The binder covers a stretch of strands, loops and short helices on a DUF4245 domain-containing protein from Evansella, a surface where greasy patches lie among acidic side chains. Its first helix runs across the strands, while its second lies beside a loop. All structures and binding effects here are model predictions, so experiments might tell a different story.

The target: MTFNQAVRELPFPVLLPDDLPEGWEIAETVYDEELLVVSYDTGDGGRIELVQDQNIQGLELYTLRNYIISGSTSQDLIESGITIQEFSDFIGELISFDEPVPTIQYTFVKKKNLFGSLENIPVYQVIGKEATLGDIRKFTERLEAVPQ

The starting binder: SEKERKRRKYIIILGVYLRNYNLYKKILEILERLYAKVDKDSEEGKKLKEKIEKAKISVEYYGKKVEKTLKKLQ

Backbone model:
Amino acid sequence: MTFNQAVRELPFPVLLPDDLPEGWEIAETVYDEELLVVSYDTGDGGRIELVQDQNIQGLELYTLRNYIISGSTSQDLIESGITIQEFSDFIGELISFDEPVPTIQYTFVKKKNLFGSLENIPVYQVIGKEATLGDIRKFTERLEAVPQ
Amino acid sequence: SEKERKRRKYIIILGVYLRNYNLYKKILEILERLYAKVDKDSEEGKKLKEKIEKAKISVEYYGKKVEKTLKKLQ
Repeated sequence: MTFNQAVRELPFPVLLPDDLPEGWEIAETVYDEELLVVSYDTGDGGRIELVQDQNIQGLELYTLRNYIISGSTSQDLIESGITIQEFSDFIGELISFDEPVPTIQYTFVKKKNLFGSLENIPVYQVIGKEATLGDIRKFTERLEAVPQ
Repeated sequence: SEKERKRRKYIIILGVYLRNYNLYKKILEILERLYAKVDKDSEEGKKLKEKIEKAKISVEYYGKKVEKTLKKLQ
């Protein structure tokens, strides 16, 4: 099964960057049971993983909607070390992990999807390993839906 | 080799699920501490209860995915 065939068969809108920053390259593609992970090497030694799965759990959708309306977050996110971050058309939860290497995880949705039904909206995840917040911004802002 | 490719695949998948499993376990602990200090009949108490139930679902989801992925690495 080709990568393009897998993307067309997934039951959710797949995002891919429409271009890459200079020096970045695709490193690996993993597909299993409707989970898609595409990994990229950055031009300065980091790695970005784009994770797409119909069932990404845990994102606080009402909290993100309220953040857009009022600028407020919640005590549980603050105590968890989770910040709310907007990148272009996306909003999400950003957290750093103390793994073998510095890691940032950004779990996000399209902002426009927060102002309709919150059932079954697509959720996406980007993980930066030895990558900066700026790298995650550059990557995420390039994401576009692949025609299905 | 094909065996090495499949193992690398499942290590990547495991990293995704295990990271989130540990995250939502931590979040659940924080939510339960906050809930213990609040009037459970208040609006804040009701919201915390709802968040606790969602966090439990997340822990169960990622925990099952970790377990399934570990079996494929056996």

Each trial makes one or more replacements in the baseline, the best design so far, which is initially the starting binder.

Would you expect Lys9→Pro + Tyr61→Lys + Tyr62→Phe to help this binder engage the target?

Prediction: No, it should greatly hinder engagement. The variant has no dependable placement. In the baseline, Lys9 pairs with the target's Asp32, Tyr61 hydrogen-bonds to the target's Asp53 and Asn55 backbone, and Tyr62 to its Gln57 backbone. Both tyrosine hydroxyls disappear and proline may disrupt the first helix, so no single replacement can be blamed.

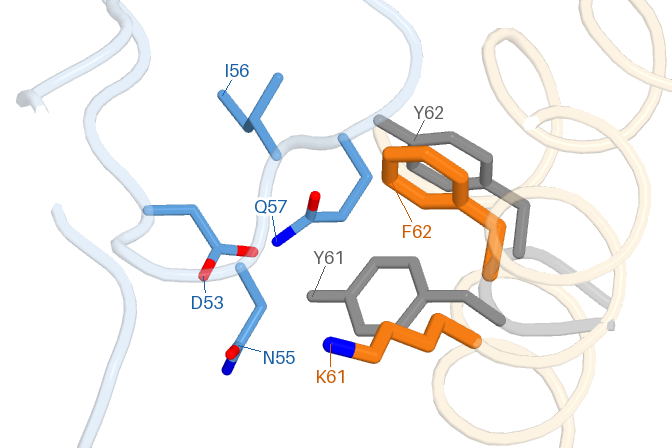
Tyr61→Lys and Tyr62→Phe near target Asp53, Asn55 and Gln57, with old side chains gray, new ones orange and target residues blue. In every panel, a dashed line is a polar contact in that particular model; the text goes by what most predictions agree on, which may be fewer bonds.

What is the binding consequence of Asn20→Ala + Ile27→Val + Lys51→Pro?

Prediction: Greatly reduced binding, with no trustworthy arrangement of the complex. Baseline Asn20 hydrogen-bonds to target Gln105, Ile27 rests on target Ile82, and Lys51 forms a salt bridge with target Asp76. The replacements remove a polar group, some bulk and a charge, and proline probably strains the second helix.

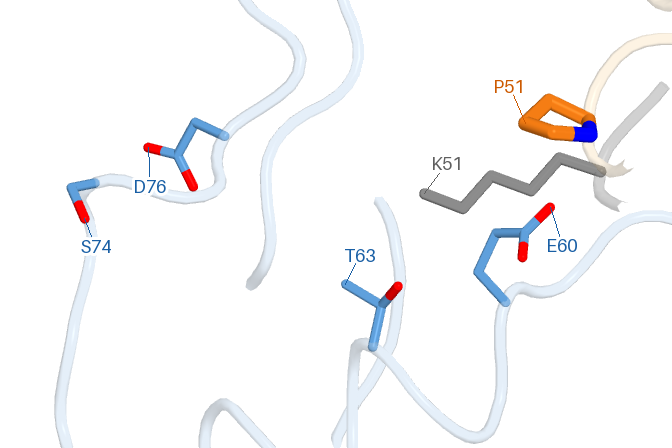
Lys51→Pro beside target Glu60, Thr63, Ser74 and Asp76.

How would you characterize the outcome of Arg8→Ser + Tyr24→Arg + Lys51→Met?

Prediction: Impaired binding. Ser8 gives up only a glancing contact, but Arg24 loses the tyrosine's hold on target Gly58. Met51 still lies against target Glu60 yet, being uncharged, cannot pair with Asp76. Binder contacts with target Glu79 also lapse, which may outweigh a new salt bridge from Arg19 to target Glu49.

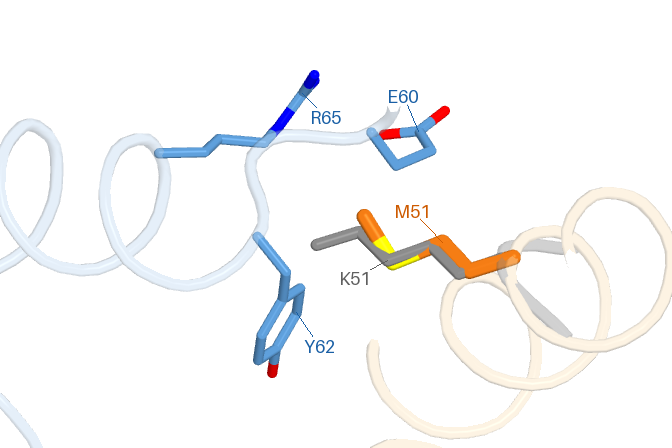
Lys51→Met near target Glu60, Tyr62 and Arg65, with the old binder overlaid on the new pose.

Judge Tyr62→Ile: does binding to the target drop?

Prediction: Yes, it drops steeply, and the binder's position becomes uncertain. Tyr62 both leans on target Gln57 and hydrogen-bonds to its backbone. Isoleucine has neither ring nor hydroxyl, which suggests that a merely greasy side chain is insufficient beside this polar loop.

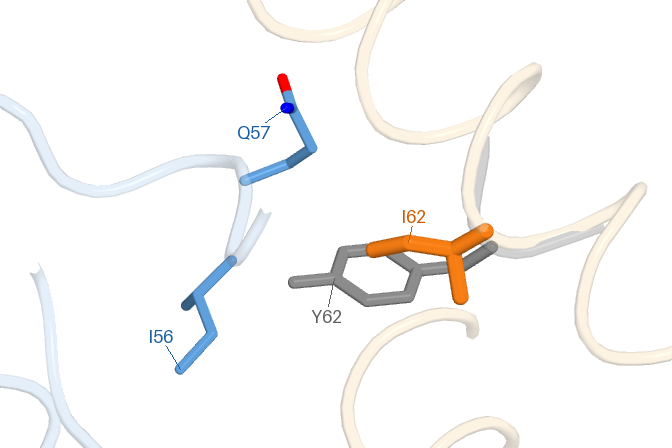
Tyr62→Ile beside target Ile56 and Gln57, with the variant overlaid on the earlier pose.

Does Ser58→Ala leave binding unchanged?

Prediction: No, binding goes far down, and no reliable pose emerges. The binder's Ser58 only grazes target Gln57 and Gly58, and alanine removes just a hydroxyl. The contacts do not explain so large an effect.

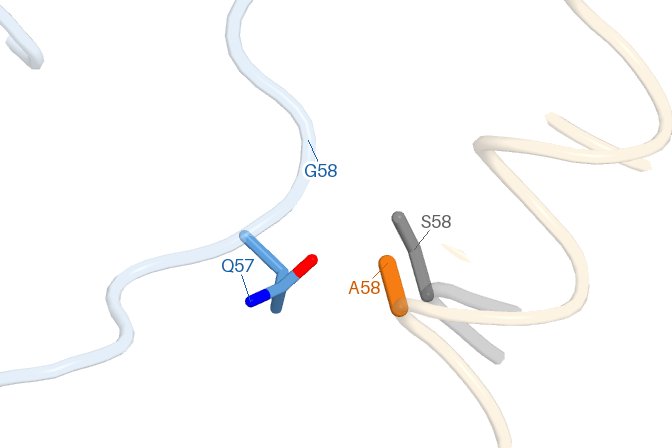
Ser58→Ala beside target Gln57 and Gly58.

May I ask whether Arg8→His + Ile13→Tyr + Tyr62→Thr is bad news for binding?

Prediction: Yes, very bad news, and the complex cannot be placed with confidence. Baseline Arg8 hardly reaches target Glu28, but Ile13 nestles among target Val30, Asp32 and Leu35, where tyrosine may be too bulky. Losing Tyr62, already costly by itself, could also account for the result.

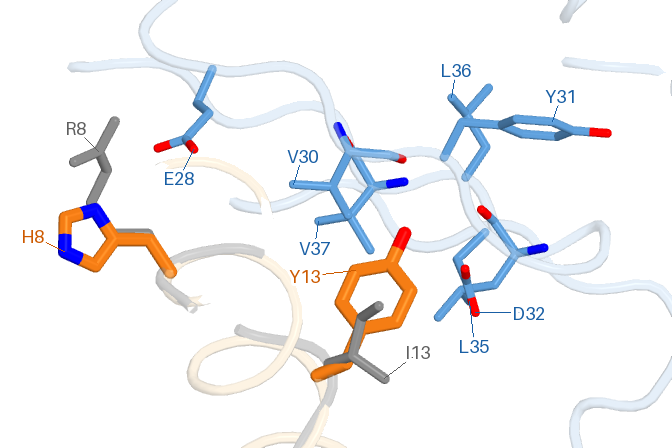
Ile13→Tyr and Arg8→His near target Glu28, Val30, Asp32 and Leu35, with the variant overlaid on the earlier pose.

Would you expect Tyr17→Met to help the binder engage?

Prediction: No, it should hinder engagement. Both side chains rest on target Leu35, and the variant even adds contacts elsewhere, such as Ile12 with target Val37. A rigid ring may cover the leucine better than a flexible chain, though the contacts do not settle this.

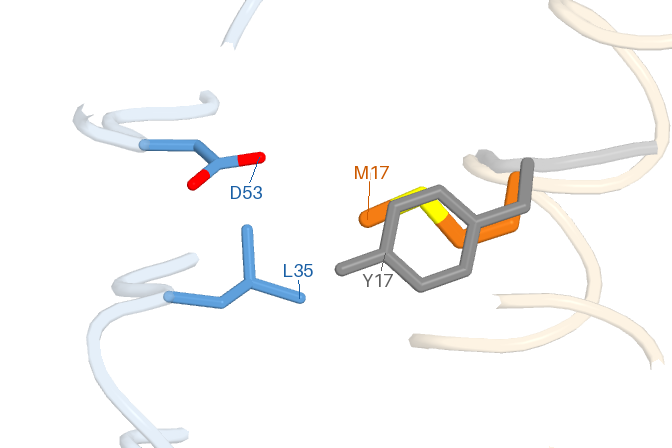
Tyr17→Met near target Leu35 and Asp53.

What does Tyr10→Trp + Tyr24→His + Ser58→Met mean for binding?

Prediction: Much reduced binding, without a credible docked structure. In the baseline, Tyr10 hydrogen-bonds to target Asp32, and Tyr24 to the backbone of target Gly58. Both hydroxyls go, while methionine adds bulk beside that same glycine, and these effects cannot be separated.

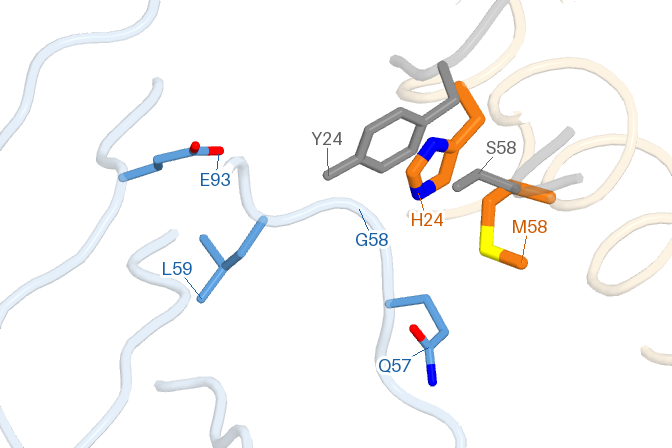
Tyr24→His and Ser58→Met near target Gln57, Gly58 and Leu59.

How would you characterize binding after Lys54→Arg?

Prediction: Improved binding. Lys54 only brushes the target's own Tyr62, whereas Arg54 forms a salt bridge with target Glu60. Arginine's longer reach and broad charged tip probably suit that carboxylate. Elsewhere, binder Lys65 gains a pairing with target Glu34, and Lys72 loses one with target Asp32. This variant becomes the baseline.

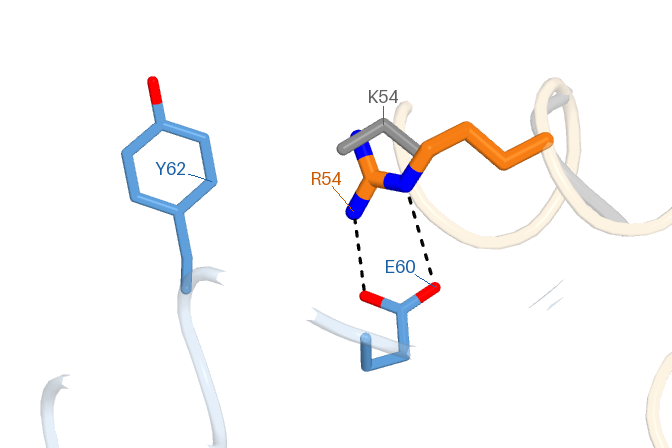
Lys54→Arg beside target Glu60 and Tyr62.

Judge Ile13→Val: does binding drop?

Prediction: No, it holds about steady. The shorter valine lets go of target Val30 and Asp32 but stays on Leu35, suggesting that a small branched side chain suffices here. With no clear gain, the baseline keeps Ile13.

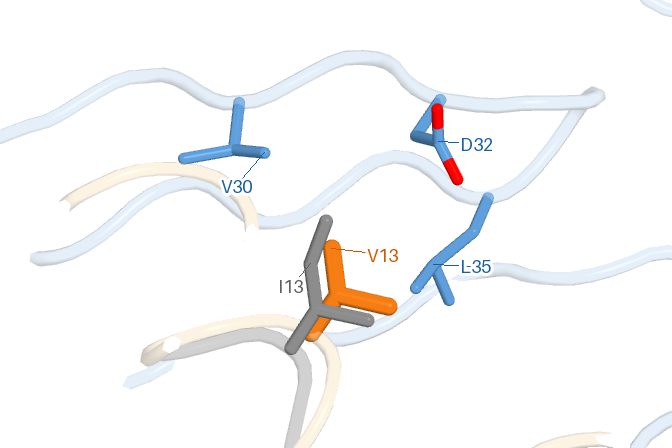
Ile13→Val among target Val30, Asp32 and Leu35.

Does Tyr10→Trp + Asn20→Gly + Lys51→Ala leave binding unchanged?

Prediction: No, binding goes down sharply, and the binder shifts. Trp10 loses the hydrogen bond to target Asp32, Gly20 loses those to target Gln105 and Gln125, and Ala51 loses the salt bridge to target Asp76. Polar anchors disappear along the interface, plausibly letting it slip.

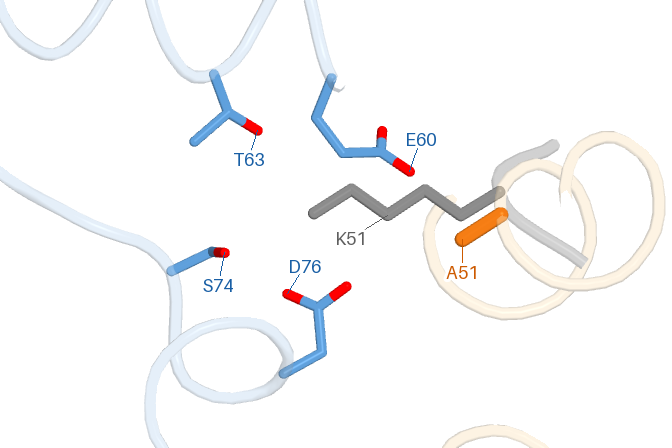
Lys51→Ala near target Glu60, Thr63, Ser74 and Asp76.

Is Arg8→Ile bad news for binding?

Prediction: No, neither good nor bad. In this baseline Arg8 pairs with target Glu28, while isoleucine makes no lasting contact. That salt bridge seems dispensable, perhaps because it is exposed to water, or because Ile12 gains a contact with target Val37. The baseline keeps Arg8.

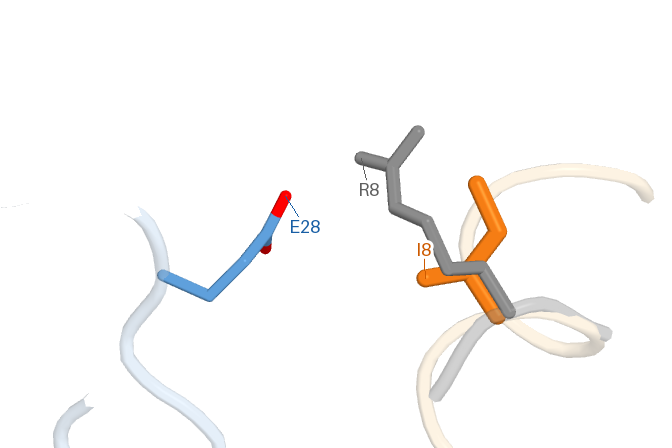
Arg8→Ile beside target Glu28.

Would you expect Arg54→Met + Ser58→Asn + Tyr62→Phe to help engagement?

Prediction: No, it should hinder engagement severely. Met54 loses the salt bridge with target Glu60, and the binder docks differently, with Phe62 on target Phe97 and Asn58 skimming target Pro100 and Lys129. Removing both the charge and the hydroxyl may release the second helix from its loop.

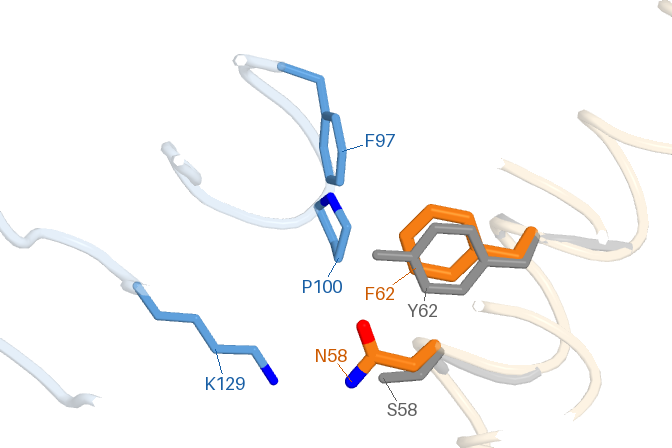
Tyr62→Phe and Ser58→Asn near target Phe97, Pro100 and Lys129, with the old binder overlaid on the new pose.

What is the binding consequence of Leu34→Tyr?

Prediction: Greatly reduced binding. Leu34 sits on target Gln75 and Asp76; tyrosine keeps Gln75 and adds a hydrogen bond to Glu79. Yet binder Ile12, Tyr17 and Lys51 lose packing against target Glu28, Leu35 and Glu60, respectively. The larger ring may lever the binder out of its fit, so that a local gain costs contacts far away.

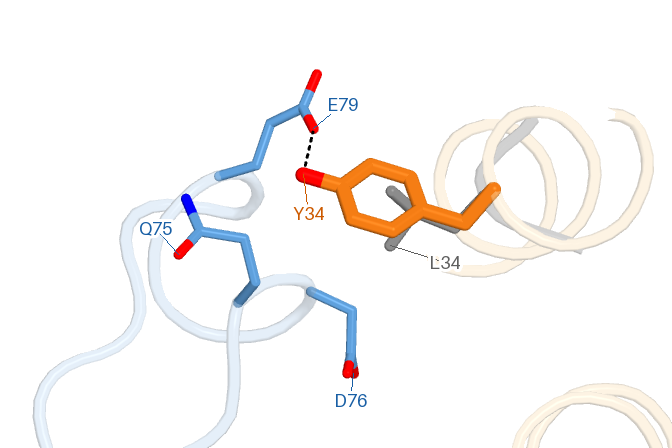
Leu34→Tyr against target Gln75, Asp76 and Glu79.

How would you characterize the outcome of Tyr17→Gly + Arg33→Gln + Leu34→Phe?

Prediction: Severely impaired binding. Gly17 abandons target Leu35, and Gln33 loses the salt bridge with target Glu79. Phe34 touches target Gln75, Asp76 and Glu79, but the distant Lys9 and Tyr10 lose contacts around target Asp32. This echoes the previous ring at position 34, although glycine could also weaken the helix.

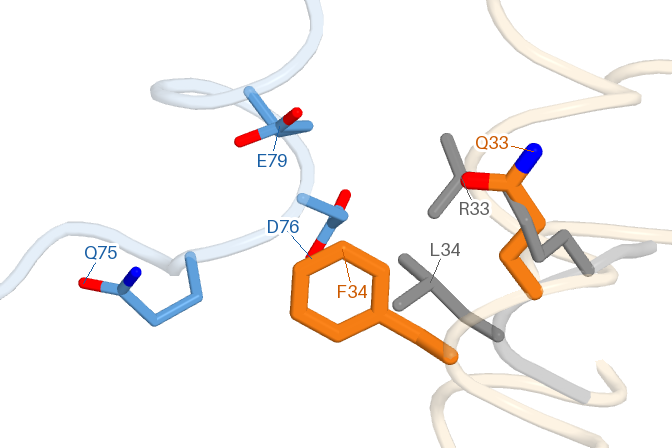
Leu34→Phe and Arg33→Gln near target Gln75, Asp76 and Glu79.

Judge Glu44→Tyr + Ala55→Lys + Ser58→Ala: does binding drop?

Prediction: No, it climbs. Positions 44 and 55 previously made no stable contact. Now Tyr44 rests on target Gln75, while Lys55 pairs with target Glu60 and hydrogen-bonds to the Gly58 backbone. Ala58 settles against target Gln57. The added positive charge plausibly suits this acidic region, but credit belongs to the set. Ser58→Ala alone was very costly in the starting binder, so its effect appears to depend on context. All three replacements enter the baseline.

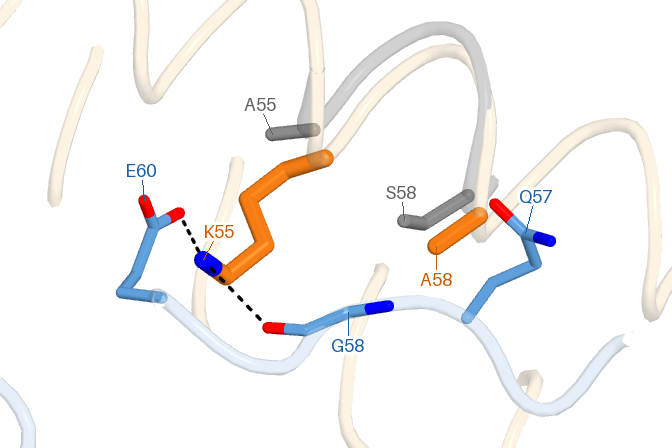
Ser58→Ala and Ala55→Lys beside target Gln57, Gly58 and Glu60.

Does Val16→Ile + Leu48→Asp + Arg54→Glu leave binding unchanged?

Prediction: No, binding goes far down, and the binder adopts another pose. Position 16 moves from target Val51 to Ile82 and Phe97. Asp48 loses the leucine's contact with target Asp76, and Glu54 loses the pairing with target Glu60. Both new acids would face acids in the old pose, so repulsion is a likely contributor.

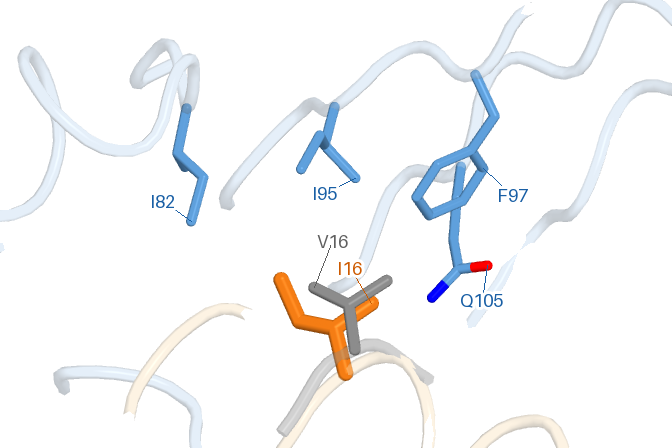
Val16→Ile near target Ile82, Ile95 and Phe97, with the old binder overlaid on the new pose.

And is Leu23→Phe bad news for binding?

Prediction: No, neither good nor bad. Either side chain rests on target Ile95, so there seems to be room for a ring. Nearby, binder Arg19 gains a hydrogen bond to target Gln125 as Asn20 loses one to target Gln105. The baseline keeps Leu23.

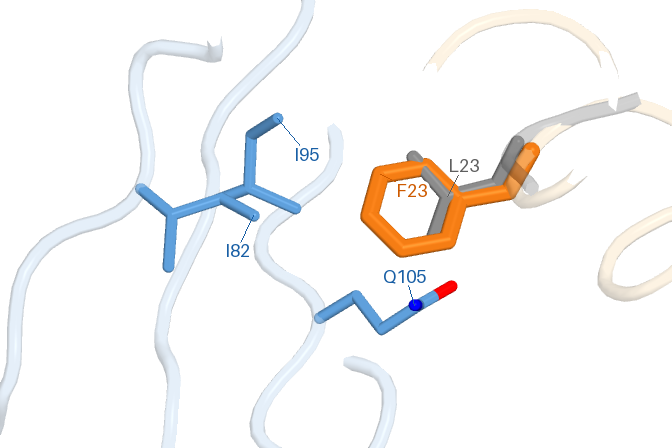
Leu23→Phe near target Ile82, Ile95 and Gln105.

The best design overall therefore carries Glu44→Tyr + Lys54→Arg + Ala55→Lys + Ser58→Ala, all in the second helix. It is predicted to bind better than the starting binder, through a confidently modeled interface.

Its sequence: SEKERKRRKYIIILGVYLRNYNLYKKILEILERLYAKVDKDSEYGKKLKEKIERKKIAVEYYGKKVEKTLKKLQ

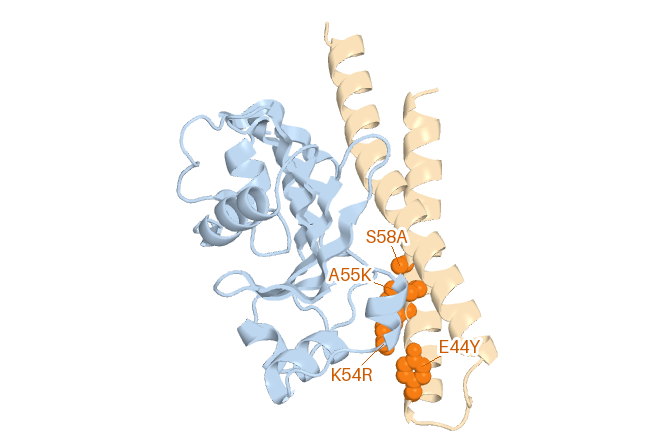
The final complex, with the target pale blue, the binder pale orange and side chains that differ from the start as orange spheres.

What does this target want from a binder? Along the first helix, the predictions favor hydrophobic side chains that fit: isoleucine or valine at 13 and tyrosine at 17 over target Leu35, leucine or phenylalanine at 23 over target Ile95, and leucine at 34 beside target Asp76. Binder Lys9 and Tyr10 at target Asp32, Asn20 at target Gln105, and Tyr24 at target Gly58 also look worth keeping, though they are changed only in combinations. Position 8 appears tolerant.

Along the second helix, they favor positive charges facing acids: Lys51 toward target Asp76, and Arg54 and Lys55 toward target Glu60. Binder Tyr61 and Tyr62 offer rings and hydrogen bonds around target Gln57, Tyr44 covers target Gln75, and position 58 stays small. The predictions argue against prolines within the helices, acids at 48 and 54, rings at 34, and giving up the tyrosine at 17 or 62.